Student: The target is a DUF1810 domain-containing protein from Synechococcales: MTQKDLHRFFQAQNNGSPSTYNSALAELAIGRKTGHWIWFVLPQLAGLGHSEMAKRYGLADLEEARDYLADPLLGQRLQAVISVIDEQLNQPAQSLELLMGGELDAAKTVSSLTLFEAAGMKSATLLLDRVGRRCERTLHKCRSDSQIDHQTL

The starting nanobody, numbered sequentially rather than by an antibody scheme, is: QVQLQESGGGSVQPGGSLTLSCAASGYDSVIEIMGWFRQAPGKENEGVAAISTDSDDGTYADSVKGRFTISRDNAKDTVYLRMNSLKPEDTAIYYCASFRLVVNVRVAKKYWGQGTQVTVSS

Predicted starting complex, target first:
Amino acid sequence: MTQKDLHRFFQAQNNGSPSTYNSALAELAIGRKTGHWIWFVLPQLAGLGHSEMAKRYGLADLEEARDYLADPLLGQRLQAVISVIDEQLNQPAQSLELLMGGELDAAKTVSSLTLFEAAGMKSATLLLDRVGRRCERTLHKCRSDSQIDHQTL
Amino acid sequence: QVQLQESGGGSVQPGGSLTLSCAASGYDSVIEIMGWFRQAPGKENEGVAAISTDSDDGTYADSVKGRFTISRDNAKDTVYLRMNSLKPEDTAIYYCASFRLVVNVRVAKKYWGQGTQVTVSS
Repeated sequence: MTQKDLHRFFQAQNNGSPSTYNSALAELAIGRKTGHWIWFVLPQLAGLGHSEMAKRYGLADLEEARDYLADPLLGQRLQAVISVIDEQLNQPAQSLELLMGGELDAAKTVSSLTLFEAAGMKSATLLLDRVGRRCERTLHKCRSDSQIDHQTL
Repeated sequence: QVQLQESGGGSVQPGGSLTLSCAASGYDSVIEIMGWFRQAPGKENEGVAAISTDSDDGTYADSVKGRFTISRDNAKDTVYLRMNSLKPEDTAIYYCASFRLVVNVRVAKKYWGQGTQVTVSS
């Protein structure tokens, strides 16, 4: 059983003045991501990215994603980020790519939301349906884990 | 129920300064973002500046960076937009907005003020 430590997210998100979390939320609120926070504010499944940040902040599996979502602080912050993104997409001239500062971070956002959808986050499902995308690599990895659970006998 | 009241708009010559304020009422102390948006005639609404209620520093659109400063006074539930070196292209209706995160709510609610006119003309 893997020992999971969500503390790395608290440290990264609480760093600075304003905290990196608050800076991320404010950037999204005015309509353009400019900071370098995607990996620990919208974490992805481990193994999808190759950077040191992707390795450090990758969630190991669906169980760690569920633990992240269940955390009273991290879960509420993720919901706040998703809600601001959703509100920004109400603007006619806005898109996920424009909001996130390019397709690379838009794709990381979709990857993160796909993971949290699999972890049971309904607001992630709604936003993914709105943008019309899912991360197939994430879906595949999550389906494989579920299929193992169903093959008991 | 959140209510937002803008003030401080007016007419000024290019290079002049104005300070807008936005007083918020009718809410609890939940972590939130307050910000300023503007809409010029015939243009889309654009974000100008935003600040978290637990931060001393704001985030700015590129078009106003270095000229505008957002600040807050949490004791008065008020945010300010100090606008220096104003240009004719800053002419717009300026709206205060708030993103509220209520305890147990998984969706942020956005609230708007009625707007205040800023006119920069020679």

Where do they meet?

Tutor: Mainly on two helical stretches of the target, N22 to I30 and Q79 to Q88. The nanobody's CDR2 faces the first, and its CDR3 lies mostly along the second. All structures and outcomes here are computed, not measured.

Student: Take I33V with L101I. I33, in CDR1, rests against target L25, A26 and A29, and L101, in CDR3, against target A80.

Tutor: The pair is predicted to be deleterious, with no reliable placement of the nanobody. Valine may be too short for that nonpolar patch, though either swap could be responsible.

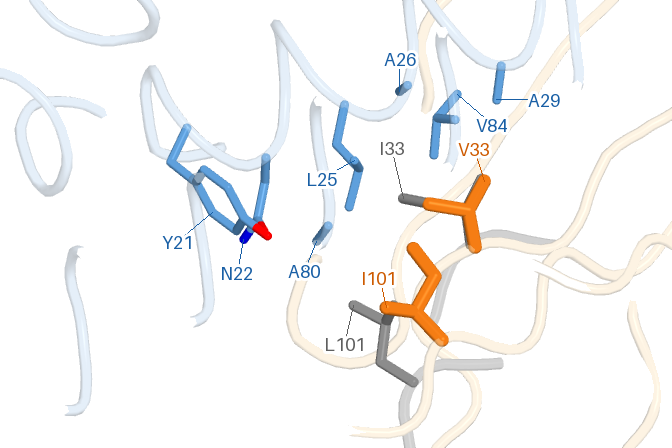
I33V and L101I near target L25, A26, A29 and A80, with old side chains gray, new ones orange and target residues blue. Dashes in these pictures mark polar contacts in a single prediction; the text goes by what most predictions agree on, which may be fewer bonds.

Student: What about S55V, L101I and R106Q? S55 touches target P18, and R106 lies against target Q79, hydrogen bonding through the backbone.

Tutor: This variant is predicted to be neutral, so the starting design remains the current lead. V55 adds target N22, while hydrogen bonds at binder positions 54 and 106 disappear. I101 still meets target A80, which shifts suspicion for the previous result toward I33V.

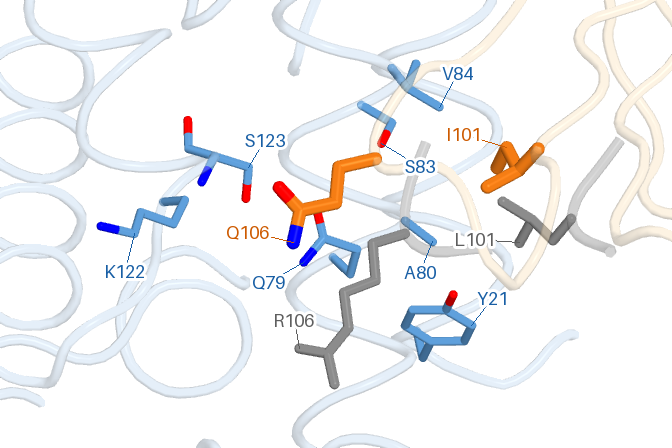
R106Q and L101I beside target Q79, A80 and S83.

Student: And D54Y, D57M and F99G? D54 hydrogen bonds to target N22, D57 touches target P18, and F99 covers target A29, V84 and E87.

Tutor: The predicted effect is strongly deleterious, and the binding arrangement becomes uncertain. Glycine removes a side chain spanning both helices, a plausible cause, although the CDR2 swaps may contribute.

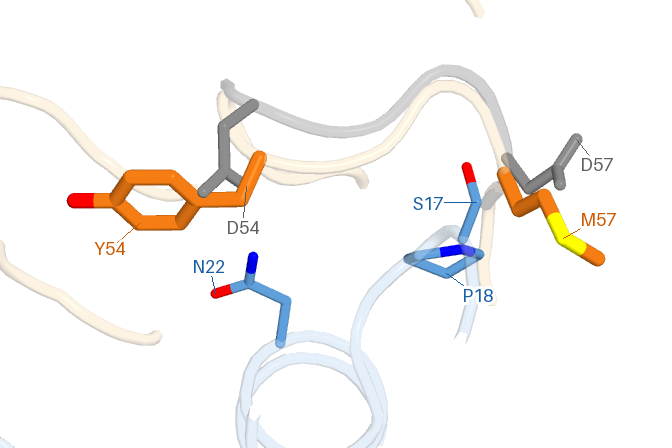
D54Y and D57M, overlaid on the earlier design's pose, near target S17, P18 and N22.

Student: How about D54N with V107I? D54 has that bond to target N22, and V107 only grazes target S83.

Tutor: They are predicted to be neutral and are not kept. N54 preserves the hydrogen bond, suggesting it needs no charge, and I107 stays peripheral. Elsewhere, contacts come and go.

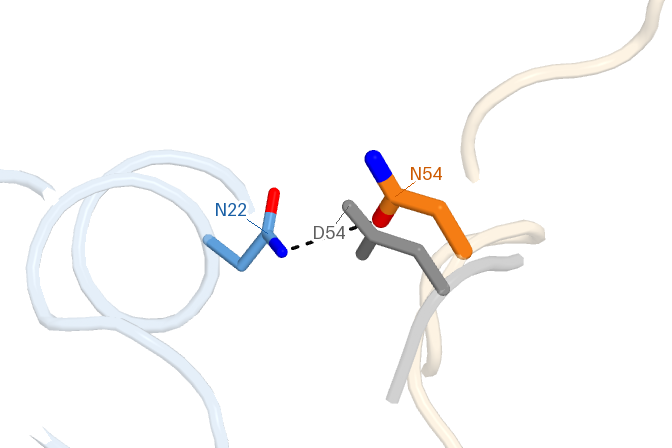
D54N beside target N22.

Student: What of T59S and L101Y? T59 sits on target A26, E27 and I30, and L101 on target A80.

Tutor: Together they are predicted to be strongly deleterious, leaving no dependable pose. Serine lacks threonine's methyl group and tyrosine brings a hydroxyl toward nonpolar surface, so either might spoil the packing.

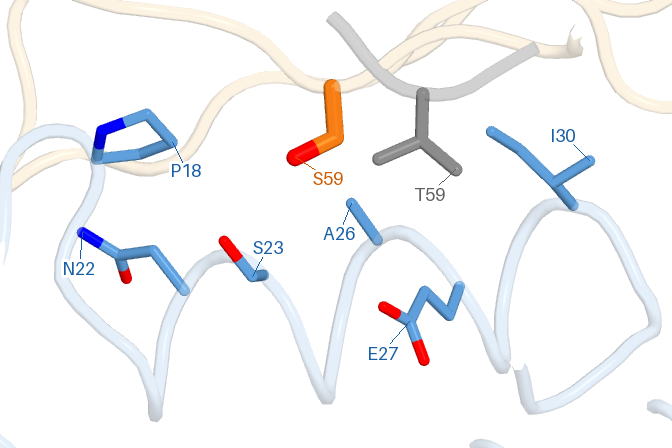
T59S near target A26, E27 and I30.

Student: Consider S52R, L101Y and V107L. S52 touches target N22, L101 meets target A80, and V107 brushes target S83.

Tutor: Deleterious, by prediction, again without a trustworthy complex. Tyrosine at 101 is a repeat suspect, but a long, charged arginine could also crowd position 52.

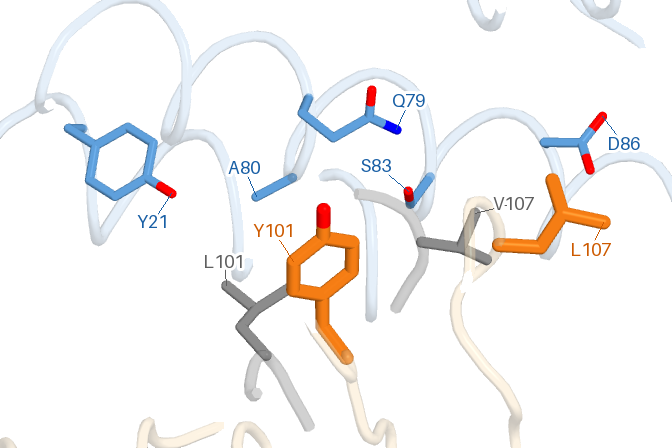
L101Y and V107L near target A80, S83 and D86.

Student: What happens with D54S and S55T, at the residues contacting target N22 and P18 respectively?

Tutor: These are predicted to be deleterious, and the nanobody's position is unresolved. Serine may fall short of the hydrogen bond, yet an earlier variant loses that bond without harm, so the cause is unclear.

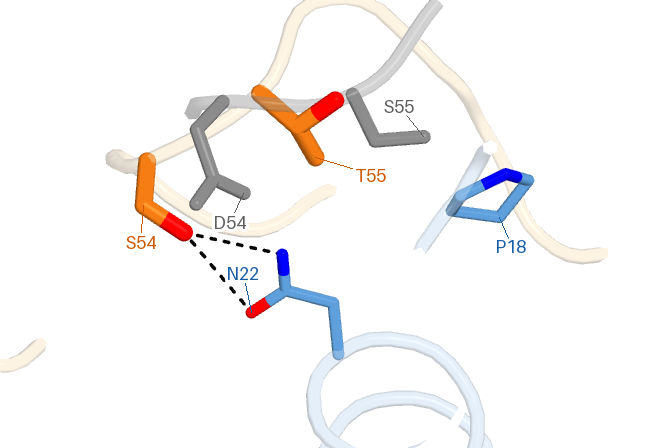
S55T and D54S beside target P18 and N22.

Student: And S52I with K110R? S52 lies against target N22, and K110, in CDR3, forms a salt bridge with target E87.

Tutor: The pair is predicted to be strongly beneficial and becomes the current lead. I52 touches target L25 as well as N22, while R110 keeps the salt bridge and reaches target Q91. Framework F37 also meets target I30. Extra nonpolar packing and arginine's broader charged group could both help.

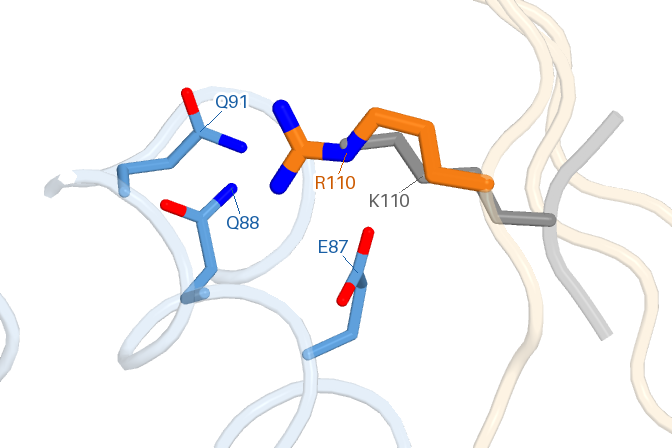
K110R near target E87, Q88 and Q91.

Student: On that lead, what about I33W and R110K? I33 contacts target L25 and A29, and R110 contacts target E87 and Q91.

Tutor: That combination is predicted to be strongly deleterious, with no convincing pose. Tryptophan may be too bulky for isoleucine's place, and returning to lysine may undo part of the previous gain.

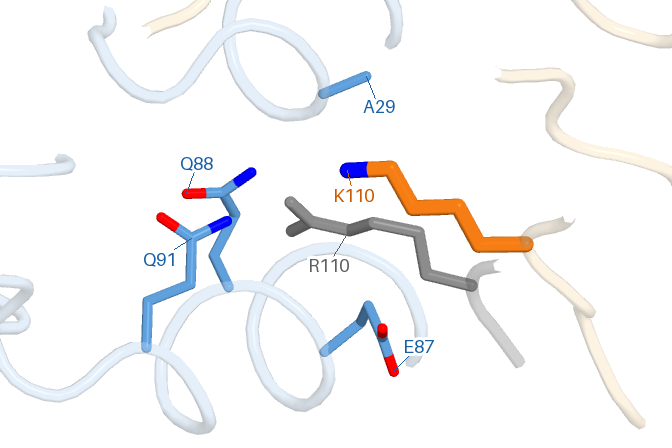
R110K near target E87 and Q91.

Student: How do D57T, F99L and L101F fare? In the lead, D57 hydrogen bonds to target S17 and touches P18. F99 meets target A29 and E87, and L101 only skims target L25, A80, S83 and V84.

Tutor: They are predicted to be beneficial, and all three are carried forward. F101 settles against target L25, A80 and V84, L99 adds target V84, and T57 makes only faint contact. Moving the aromatic ring from 99 to 101 plausibly fills the nonpolar surface between the helices better, though no swap is tested alone.

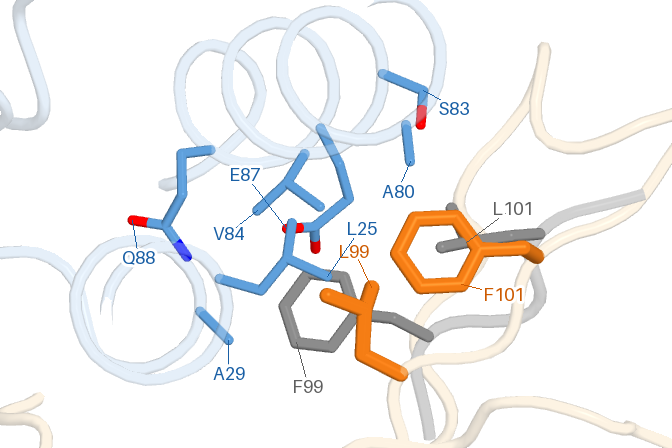
F99L and L101F near target L25, A29, A80, V84 and E87.

Student: What about R106P and V107P? R106 leans on target Q79, and V107 is marginally against target S83.

Tutor: The prolines are predicted to be deleterious. P106 has no stable contact, P107 just brushes target D86, and neighboring V105 loses target Q76 and Q79. Two prolines probably force this part of CDR3 out of shape.

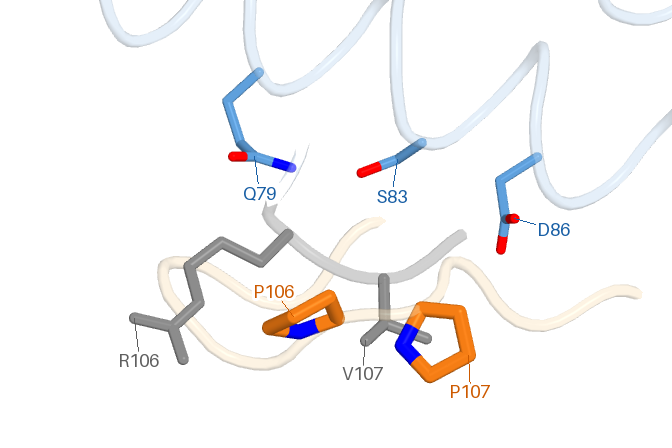
R106P and V107P near target Q79, S83 and D86.

Student: And V107Y with R110V? V107 grazes target S83, while R110 has its salt bridge to target E87 and a hydrogen bond to the target's A29 backbone.

Tutor: This one is predicted to be strongly deleterious. V110 still touches target E87 but can make neither polar interaction, and Y107 remains marginal. Losing arginine's link to both helices is the likelier cause.

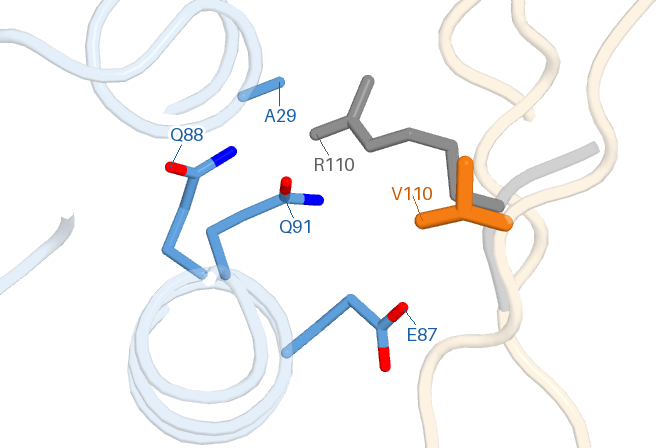
R110V near target A29 and E87.

Student: Take G58T and V105G. G58 has no consistent target contact. V105 lies against target Q76, Q79 and A80, with a backbone hydrogen bond to target S83.

Tutor: The variant is predicted to be beneficial and takes over as the current lead. Neither new residue holds a steady contact, so their own contacts don't explain it. CDR2 may be seated better, since I52 gains target A26, T57 gains target N22, and S55 hydrogen bonds to that same asparagine.

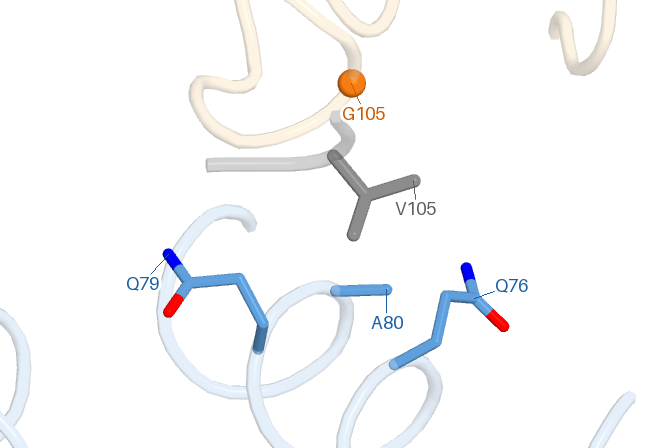
V105G near target Q76, Q79 and A80.

Student: What do F101Y and A108Q do? F101 covers target L25, A80 and V84, and A108 fits against target S83 and V84.

Tutor: Their predicted effect is strongly deleterious. Y101 loses target V84, and Q108 has no lasting contact. Every variant with tyrosine at 101 does poorly, hinting that its hydroxyl is unwelcome, but glutamine may also be too large for alanine's spot.

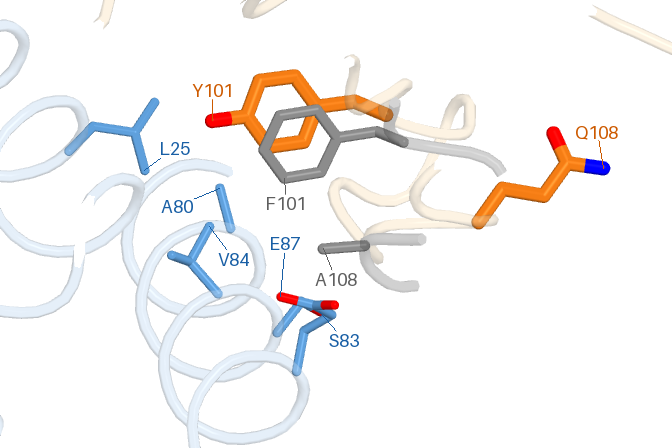
F101Y and A108Q near target L25, A80, S83 and V84.

Student: How about I31R and V107S? I31, in CDR1, makes no regular target contact, and V107 skims target S83.

Tutor: They are predicted to be neutral, so the lead stands. R31 gains a hydrogen bond to target N22, S107 remains marginal, and A108 loses target V84. A bond at the rim may add little because water competes for it.

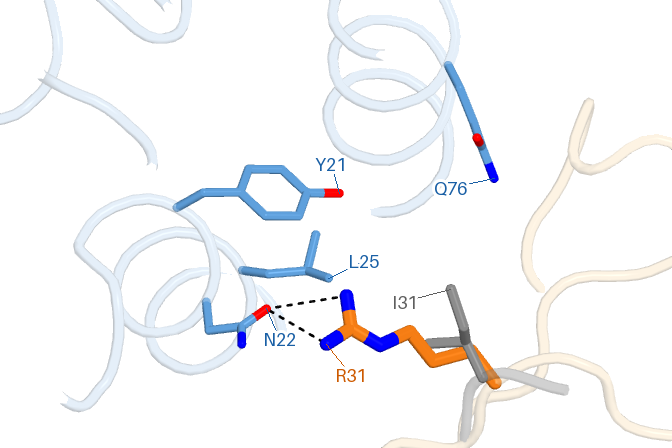
I31R near target N22 and L25.

Student: And T59S with F101R? T59 touches target A26 and I30, and F101 has target L25, A80 and V84.

Tutor: The pair is predicted to be strongly deleterious. S59 keeps both partners, whereas R101 holds none, and binder F37 and L99 lose packing too. A charge on that nonpolar patch is the likely problem, although T59S appears in two poor variants and cannot be cleared.

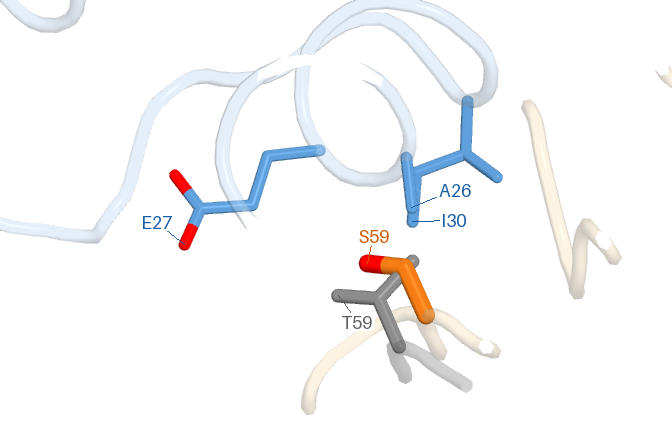
T59S near target A26, E27 and I30.

Student: Which design is best overall?

Tutor: The one carrying S52I, D57T, G58T, F99L, L101F, V105G and K110R. It is predicted to be far better than the start, with a confidently modelled interface: QVQLQESGGGSVQPGGSLTLSCAASGYDSVIEIMGWFRQAPGKENEGVAAIITDSDTTTYADSVKGRFTISRDNAKDTVYLRMNSLKPEDTAIYYCASLRFVVNGRVAKRYWGQGTQVTVSS

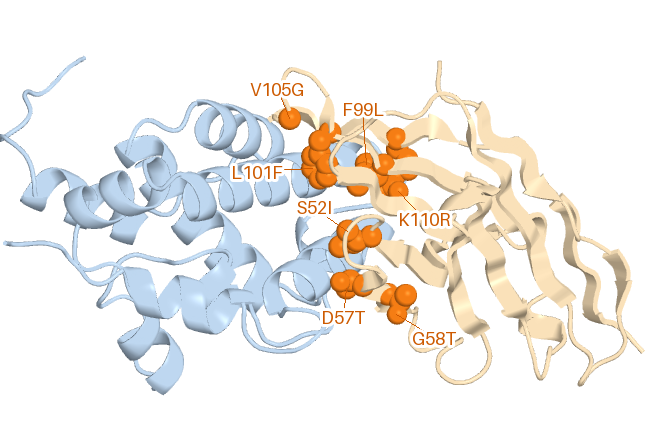
The final complex, target pale blue and binder pale orange, with side chains that differ from the start as orange spheres.

Student: So what does this target want from a binder?

Tutor: The predictions favor nonpolar cover for target L25, A26, A29, A80 and V84, supplied by binder I33, I52, L99 and F101, with a small A108 against target S83 and V84. They favor arginine at 110, pairing with target E87, and keeping T59 by target A26 and I30. Small polar CDR2 side chains suit target N22, while position 107 tolerates isoleucine or serine.

They disfavor tyrosine or arginine at 101, valine or tryptophan at 33, glycine at 99, glutamine at 108, losing the charge at 110, and paired prolines at 106 and 107. Since the swaps always come in groups, each single-position preference is an inference.